Student: The target is the nucleoside triphosphate pyrophosphohydrolase from Enterobacterales, and the binder is a nanobody.

Target, possibly one domain of the full protein: MTQSTPLQRLLNIMKTLRDPQNGCPWDRKQTFATIAPYTLEETYEVLDAIERQDYADLRDELGDLLFQVVFYAQMGQEQGLFDFDEVCNAISDKLERRHPHIFGDADAAG

Starting nanobody, numbered straight along the chain: QVQLQESGGGLVQAGGSLRLSCAASGNIRDLKVMGWYRQAPGKEREFVAAIAWRGFATYADSVKGRFTISRDNAKNTVYLQMNSLKPEDTAVYYCASDYGEYWGQGTQVTVSS

Co-folded model of the target and the binder:
Amino acid sequence: MTQSTPLQRLLNIMKTLRDPQNGCPWDRKQTFATIAPYTLEETYEVLDAIERQDYADLRDELGDLLFQVVFYAQMGQEQGLFDFDEVCNAISDKLERRHPHIFGDADAAG
Amino acid sequence: QVQLQESGGGLVQAGGSLRLSCAASGNIRDLKVMGWYRQAPGKEREFVAAIAWRGFATYADSVKGRFTISRDNAKNTVYLQMNSLKPEDTAVYYCASDYGEYWGQGTQVTVSS
Repeated sequence: MTQSTPLQRLLNIMKTLRDPQNGCPWDRKQTFATIAPYTLEETYEVLDAIERQDYADLRDELGDLLFQVVFYAQMGQEQGLFDFDEVCNAISDKLERRHPHIFGDADAAG
Repeated sequence: QVQLQESGGGLVQAGGSLRLSCAASGNIRDLKVMGWYRQAPGKEREFVAAIAWRGFATYADSVKGRFTISRDNAKNTVYLQMNSLKPEDTAVYYCASDYGEYWGQGTQVTVSS
């Protein structure tokens, strides 16, 4: 039996929650603007867990923060703006450009 | 669990004002975002305004400049100041929190012309 990765499982949950007919009435009606206050609060909860050195709570709060990114990516995909892979590729491309001492040998000359 | 109780609804003439309150009680430690939704007869429930614990607020375009959301965290209460009311603001107004997990019973706002 082929199982989805934990990340794919989370992405599928978010898609299901926003299903127009069978999704959660609250989740499927949200917008970038209405989710934004949650993103603020979840970020501060990560910082608080770090300050308290509570690493079990940090794991859980990182999950809540990750869910914000997944939420935005799902909404972006529904509107044809971007998807989760594009968000990941955008930051990956940026990090490679900023660290040529690590990744600069990937070209055909290397 | 969390209980949300709305108050402050009523009948008002167009151009008037009302102030809604939503008091939270119970296990309230994790009320990160509180907000208001409304539902007019024959229409779907729609977003009105929301406010984070730290004061970041968002509004539906239809109410920007007329409605102000605020919260008193010491009292676990969120407020909606509604000014310049129009007949199209007539609806049952619901308080909600934290990803739609908790909802109040609703309070009727009726704006007469």

All structures and binding outcomes here are computer estimates drawn from modelled interfaces; none has been measured.

Student: The first mutant carries K32P, Y99V and G100S. In the starting binder, CDR1 Lys32 lies on target Glu41 and Glu42 and forms salt bridges with Glu42, Glu45 and Asp64. CDR3 Tyr99 packs on target Trp26 and Tyr38, hydrogen-bonds to Glu42 and Gln68, and makes a backbone hydrogen bond to Tyr38. Neighbouring Gly100 just grazes Trp26. Would these substitutions damage the interface?

Tutor: No, binding is predicted to hold about level, so the starting design remains the baseline. Pro32 still touches Glu41 but has no charge to pair with the acids. Val99 keeps Tyr38, including the backbone hydrogen bond, and Ser100 has no lasting contact. Binder Glu44 also loses its salt bridge with target Lys29. The contacts don't explain why so much loss costs so little.

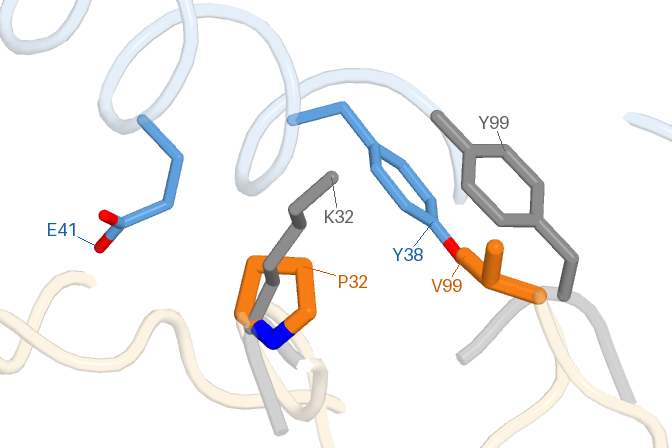
K32P and Y99V near target Tyr38 and Glu41, with the old side chains in gray, the new ones in orange and the target's residues in blue. The close-ups each come from a single predicted structure, whose polar contacts are dashed; the text goes by what most predictions agree on, which may be fewer bonds.

Student: Now R54K, Y99I and G100R, on the same baseline. Arg54, in CDR2, has a salt bridge and a backbone hydrogen bond to target Glu41 and packs on Tyr44. Tyr99 and Gly100 are as before. Which direction does binding go?

Tutor: Downward: the prediction is plainly worse, and the baseline stays. The model doesn't settle on a trustworthy placement, so the new contacts can't be read. Lys54 keeps the positive charge, whereas Ile99 has neither an aromatic ring nor a hydroxyl. That may matter, but the three substitutions can't be separated.

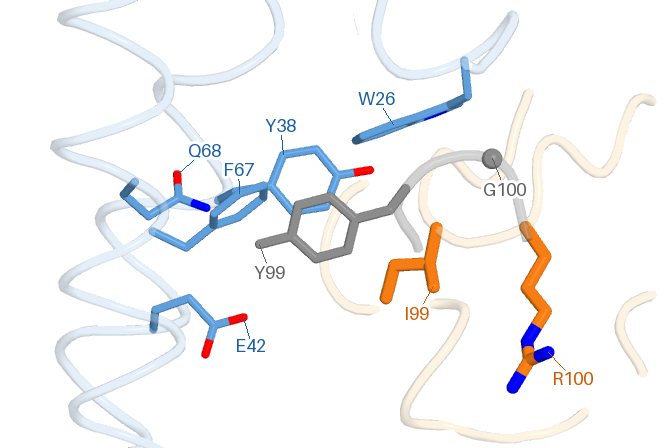
Y99I and G100R near target Trp26, Tyr38, Glu42, Phe67 and Gln68.

Student: Next is F56M alone. Phe56 sits in CDR2 and packs on target Ala36, Pro37 and Leu40. Is losing the ring deleterious?

Tutor: No; it is predicted to be advantageous, a plain improvement, and F56M joins the baseline. Met56 still covers Ala36 and Leu40 but gives up Pro37. Perhaps a flexible, greasy side chain suits this nonpolar patch better than a rigid ring. As a single substitution, it earns the credit itself.

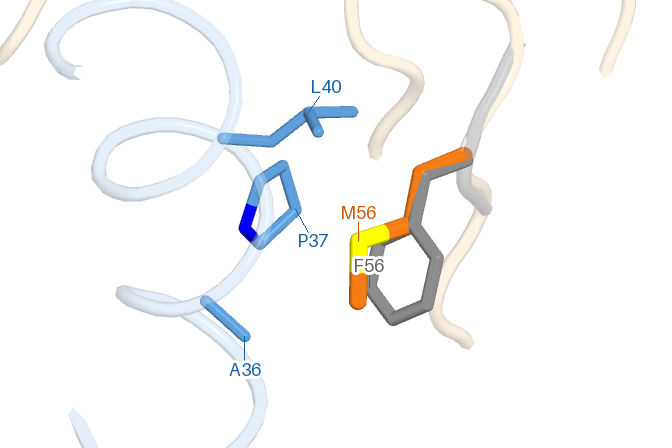
F56M near target Ala36, Pro37 and Leu40.

Student: On that baseline, take K32R, M34I and W53R. Lys32 packs on target Glu41, Glu42 and Glu45, with salt bridges to Glu42 and Asp64. Met34, also in CDR1, has no steady target contact. Trp53, in CDR2, makes a backbone hydrogen bond to Glu41. Does the mutant lose or gain affinity?

Tutor: Neither, by prediction; it comes out about level and isn't carried forward. Arg32 keeps Lys32's contacts and adds a salt bridge to Glu61. Arg53 keeps the backbone hydrogen bond and adds salt bridges to Glu41 and Glu45. Ile34 still touches nothing. More charge pairing would suggest a gain, so the contacts don't account for this result.

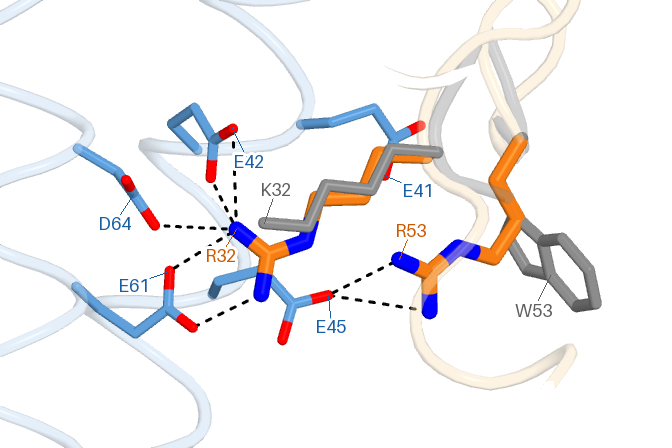
K32R and W53R near target Glu41, Glu42, Glu45, Glu61 and Asp64.

Student: What about A52L, M56L and Y99F? Ala52, in CDR2, packs on target Pro37 and Glu41; Met56 covers Ala36 and Leu40; Tyr99 has its usual contacts with Trp26, Tyr38, Glu42 and Gln68. Is binding lower or higher?

Tutor: Much lower, according to the prediction, so the baseline is unchanged. No new contact can be trusted. Phe99 keeps the ring but lacks the hydroxyl, and Leu52 is much bulkier than alanine. Either could contribute; this mutant can't say which.

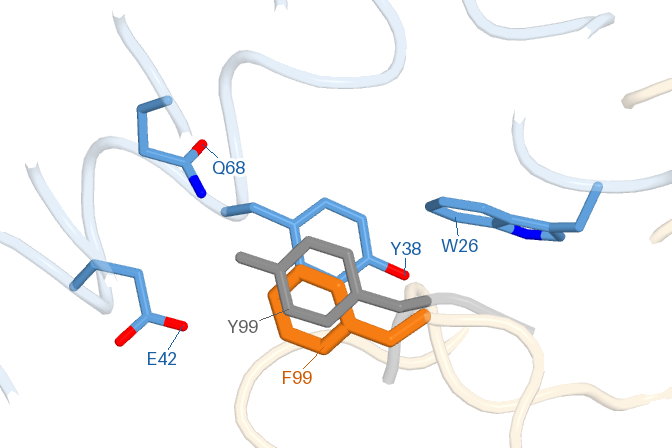
Y99F near target Trp26, Tyr38, Glu42 and Gln68.

Student: Then test A52V by itself. Ala52 still sits against target Pro37 and Glu41. Would such a small enlargement damage the interface?

Tutor: Yes, binding likely suffers, and the predicted drop is large. The baseline stays. The model finds no dependable arrangement, so there are no new contacts to compare. With nothing else changed, position 52 is responsible, and the likely reason is that there's little room for anything larger than alanine.

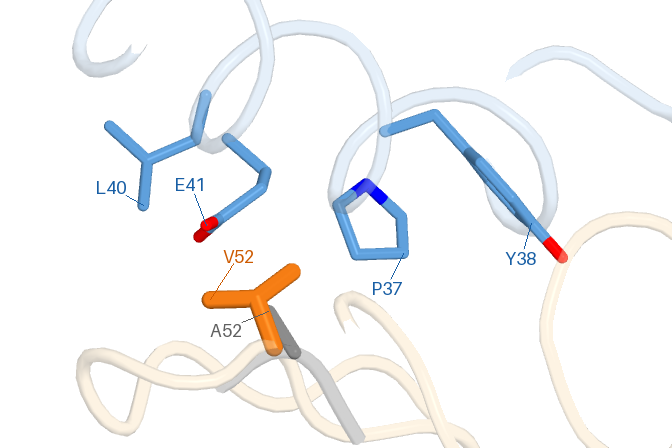
A52V near target Pro37, Tyr38, Leu40 and Glu41.

Student: The next mutant has R54L, D98L and Y99R. Arg54 holds target Glu41 through its charge and backbone and also packs on Tyr44. Asp98, in CDR3, only brushes Tyr38. Tyr99 makes its ring and hydrogen-bond contacts. Which way does binding move?

Tutor: Downward, by a large predicted margin; the baseline stays. The new contacts are too uncertain to describe. Leu54 can't form Arg54's salt bridge with Glu41, which is one plausible cost, though the other two substitutions may share the blame.

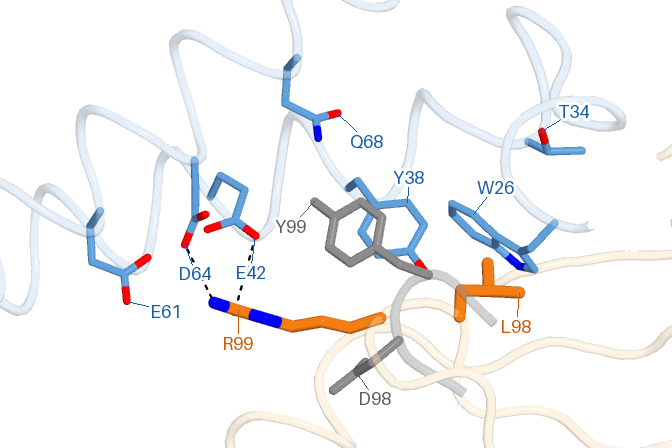
Y99R and D98L near target Trp26, Thr34, Tyr38, Glu42, Glu61, Asp64 and Gln68.

Student: Consider V33L, Y99M and G100R. Val33, in CDR1, packs on target Pro37 and Tyr38. Tyr99 reaches Trp26, Tyr38, Glu42 and Gln68, and Gly100 lightly touches Trp26. Is this combination deleterious?

Tutor: Yes, strongly so in the prediction, and it is set aside. Again the interface isn't modelled reliably enough to list replacement contacts. Met99 is nonpolar and lacks tyrosine's hydroxyl, so lost hydrogen bonding may be part of the cause, but nothing here isolates it.

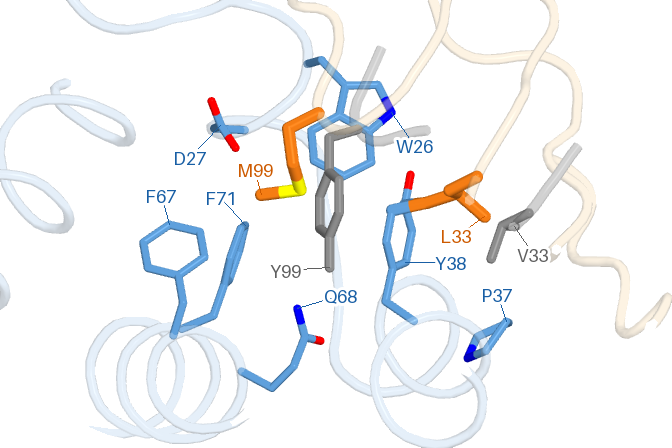
Y99M and V33L near target Trp26, Asp27, Pro37, Tyr38, Phe67, Gln68 and Phe71.

Student: Now V33F, R54Y and T58V. Val33 lies on target Pro37 and Tyr38, Arg54 engages Glu41 and Tyr44, and Thr58, at the end of CDR2, packs on Pro37. Does the mutant gain or lose affinity relative to the baseline?

Tutor: It is predicted to lose affinity, and heavily, so the baseline remains. The new side chains have no reliable placement. Tyr54 gives up the positive charge facing Glu41, a likely handicap, but the individual effects stay tangled.

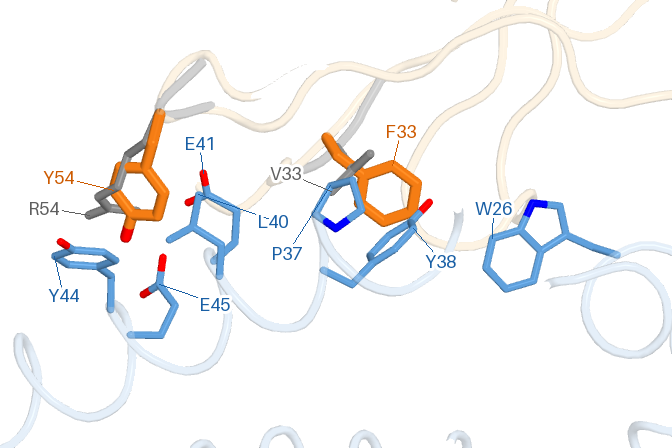
R54Y and V33F near target Trp26, Pro37, Tyr38, Leu40, Glu41, Tyr44 and Glu45.

Student: This one has I28E, K32R and M34I, all in CDR1. Ile28 and Met34 have no steady target contact. Lys32 packs on target Glu41, Glu42 and Glu45 and pairs with Glu42 and Asp64. Is binding higher or lower?

Tutor: Higher, by a plain predicted margin, so all three substitutions enter the baseline. Glu28 and Ile34 still don't touch the target. Arg32 now packs on Glu41 and pairs with Glu45, losing Glu42 and Asp64. Meanwhile the binder's unchanged Arg29 gains salt bridges to target Asp57 and Glu61, though it also comes near the like-charged Arg52. Those new charge pairs may explain the gain, but no single substitution can be credited.

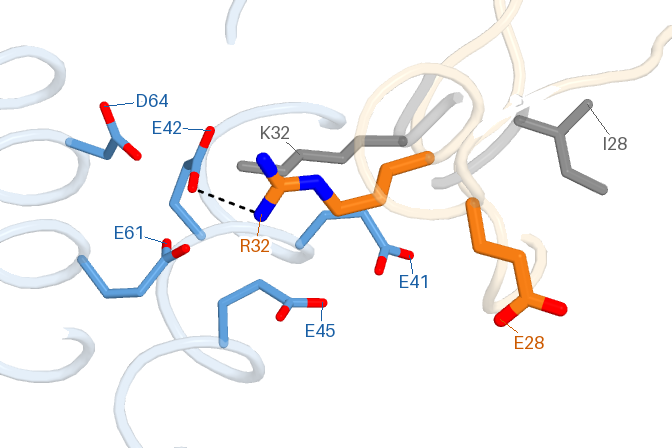
K32R and I28E near target Glu41, Glu42, Glu45, Glu61 and Asp64.

Student: From the new baseline, try A52W, M56V and Y99V. Ala52 packs on target Pro37 and Glu41, Met56 on Ala36 and Leu40, and Tyr99 on Trp26 and Tyr38, with hydrogen bonds to Tyr38, Glu42 and Gln68. Would this damage the interface?

Tutor: Yes, binding is expected to suffer badly, and the baseline stays. The new contacts can't be read with confidence. Trp52 is far larger than alanine, so crowding is a reasonable suspicion, consistent with A52V alone. The shares of Val56 and Val99 remain unknown.

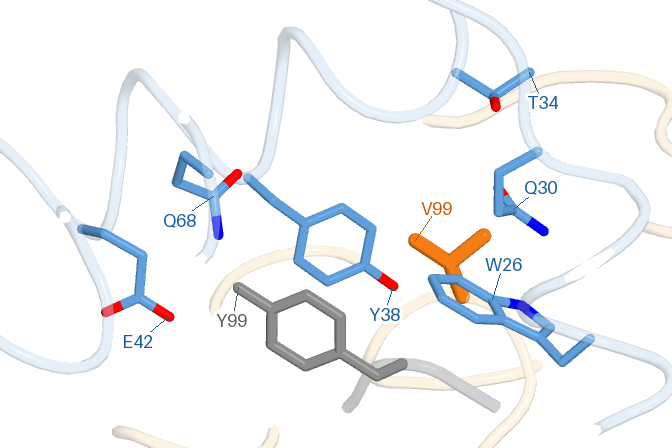
Y99V near target Trp26, Gln30, Thr34, Tyr38, Glu42 and Gln68.

Student: What direction do A52D, W53R and M56F take? Ala52 rests on target Pro37 and Glu41, Trp53 makes its backbone hydrogen bond to Glu41, and Met56 covers Ala36 and Leu40.

Tutor: Downward, with a large predicted loss, so none is kept. This time the contacts are readable. Arg53 packs on Glu41 and pairs with Glu41 and Glu45, and Phe56 regains Pro37 alongside Ala36 and Leu40. But Asp52 sits close to Glu41, and Arg54 loses its backbone hydrogen bond there. Repulsion between two negative charges is the likeliest problem, though the set isn't separated.

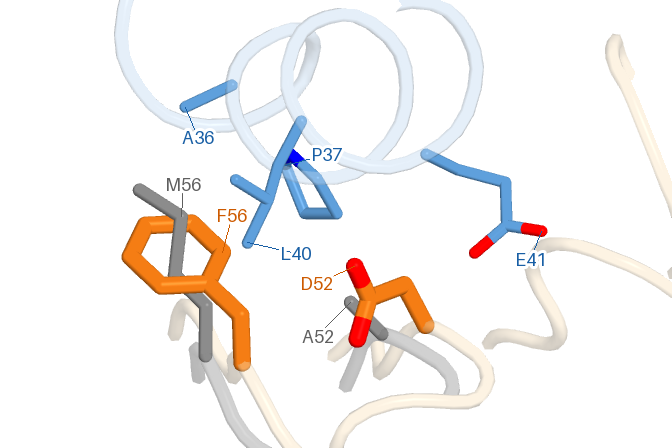
M56F and A52D near target Ala36, Pro37, Leu40 and Glu41.

Student: Next come R32L, Y99T and G100L. Arg32 packs on target Glu41 and pairs with Glu45, Tyr99 has its usual contacts, and Gly100 skims Trp26 and Tyr38. Is the change deleterious?

Tutor: Yes, severely, according to the prediction; the baseline holds. No replacement contact is dependable. Leu32 brings no charge to a strongly acidic area, which probably hurts, but the CDR3 substitutions could matter just as much.

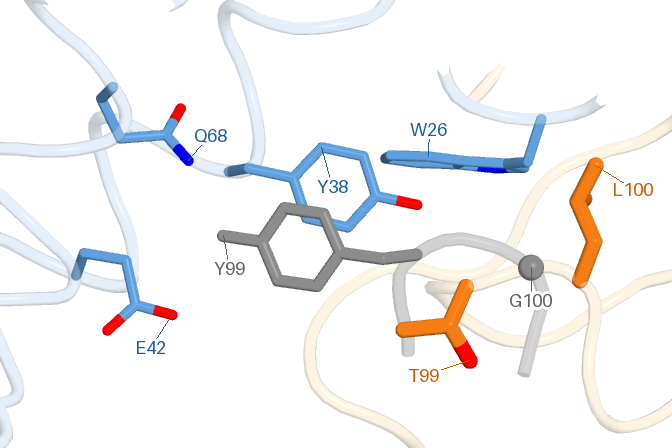
Y99T and G100L near target Trp26, Tyr38, Glu42 and Gln68.

Student: Then L31N, W53R and D98R. Leu31, in CDR1, has no steady target contact; Trp53 has its backbone hydrogen bond to target Glu41; Asp98 hardly meets Tyr38. Does this mutant lose or gain affinity?

Tutor: It is predicted to gain affinity, a plain improvement, and all three substitutions join the baseline. Arg53 keeps the backbone hydrogen bond, packs on Glu41 and forms salt bridges with Glu41 and Glu45. Asn31 makes no steady contact, and Arg98 only skims Tyr38. Arg32 also regains packing on Glu42 and a salt bridge with Asp64. Added positive charge facing acids is a fair explanation, but the credit is shared.

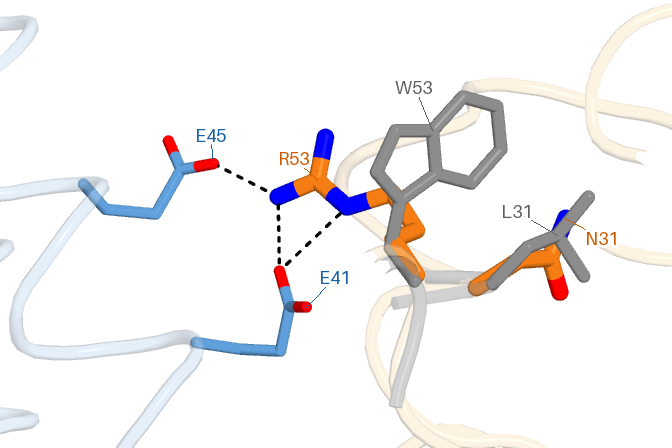
W53R and L31N near target Glu41 and Glu45.

Student: On this baseline, take R32Y, T58H and G100A. Arg32 now packs on target Glu41, Glu42 and Glu45 and pairs with Glu42, Glu45, Glu61 and Asp64. Thr58 packs on Ala33 and Pro37, and Gly100 grazes Trp26 and Tyr38. Is binding lower or higher?

Tutor: Far lower, by prediction, so the baseline is kept. The new contacts are unreliable. Tyr32 can't replace arginine's charge among those acids, a probable factor, but His58 and Ala100 came along with it.

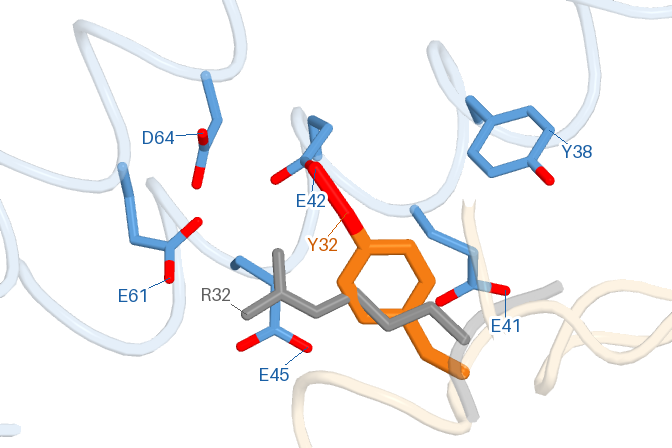
R32Y near target Tyr38, Glu41, Glu42, Glu45, Glu61 and Asp64.

Student: So isolate the position with R32K, which keeps the positive charge. Arg32 has the same four salt bridges. Would this damage the interface?

Tutor: Yes, binding likely suffers; the predicted loss is plain, not extreme, and Arg32 stays. Lys32 packs on Glu41 and Glu45 and pairs with Glu42 and Glu61, but loses the salt bridges to Glu45 and Asp64. Arginine's larger charged group probably serves several acids at once better than lysine's.

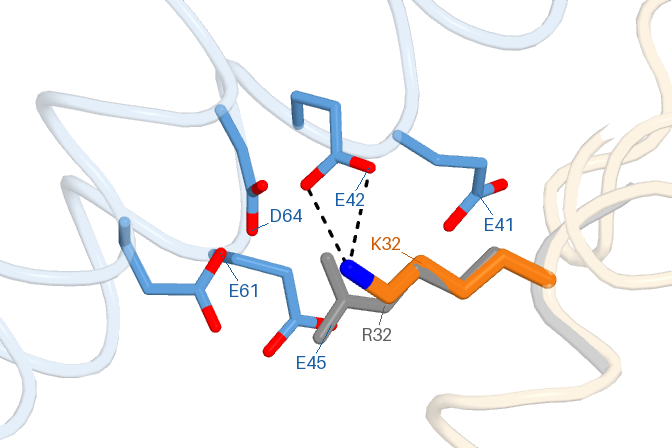
R32K near target Glu41, Glu42, Glu45, Glu61 and Asp64.

Student: Finally, V33W, R53S and G100P. Val33 packs on target Pro37 and Tyr38, Arg53 holds Glu41 and pairs with Glu45 too, and Gly100 lightly meets Trp26 and Tyr38. Which direction?

Tutor: Downward, with a large predicted loss, so the baseline stands. The model gives no trustworthy new contacts. Ser53 can't form Arg53's salt bridges, which likely contributes, but bulky Trp33 and rigid Pro100 are equally open to suspicion.

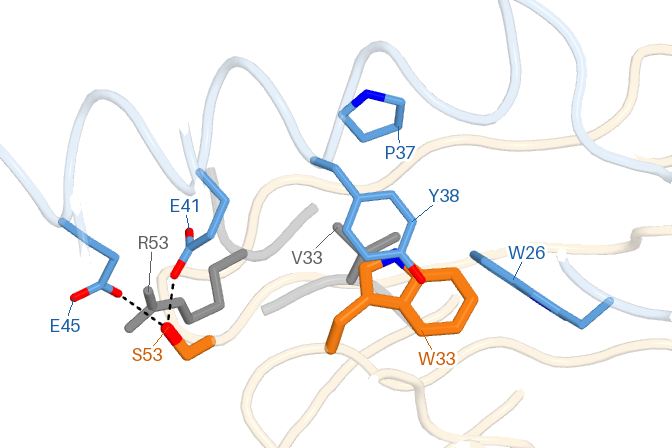
V33W and R53S near target Trp26, Pro37, Tyr38, Glu41 and Glu45.

Student: Which design finishes as the best?

Tutor: The one with I28E, L31N, K32R, M34I, W53R, F56M and D98R. It is predicted to bind far better than the starting design, though its modelled interface is only moderately confident.

Final nanobody: QVQLQESGGGLVQAGGSLRLSCAASGNERDNRVIGWYRQAPGKEREFVAAIARRGMATYADSVKGRFTISRDNAKNTVYLQMNSLKPEDTAVYYCASRYGEYWGQGTQVTVSS

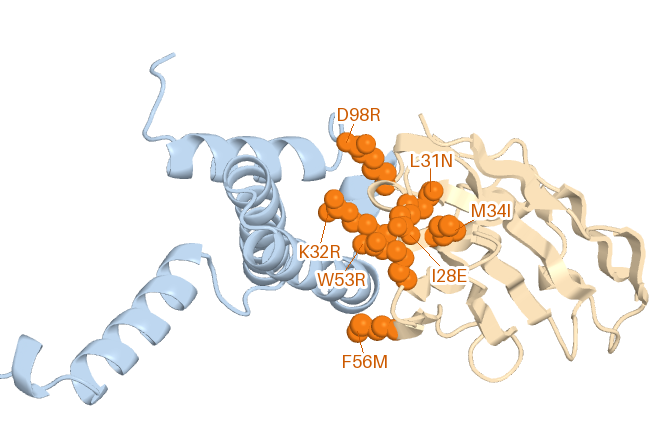
The whole complex, with the target in pale blue, the binder in pale orange and the side chains that differ from the start as orange spheres.

Student: What does this target want from a binder?

Tutor: The predictions favor positive charge facing its acidic helices. Arg32 is the best supported: lysine alone in its place is worse. Arg29, Arg53 and Arg54 also pair with target acids, but their value is less certain, since Arg29 was never varied and the other two changed only in company.

Beside the acids lies a nonpolar patch of Ala36, Pro37 and Leu40. Methionine at 56 is favored over phenylalanine there. Position 52 wants to stay alanine: valine alone is predicted to be very harmful, and every mutant with a larger residue or an aspartate there falls far behind.

Keep Val33 and Thr58 as sensible defaults, because every mutant changing them does much worse, always with other substitutions present. Tyr99 offers both a ring and hydrogen bonds, and most mutants replacing it do worse, yet one with valine there held level, so its importance is likely but unproven. Gly100 carries similar doubt: serine appeared in that same level mutant, while larger residues appeared only in losing ones.

So avoid bulk at 52, negative charge near Glu41, and uncharged side chains at 32. That last warning has an exception too, since proline at 32 was tolerated in the original design.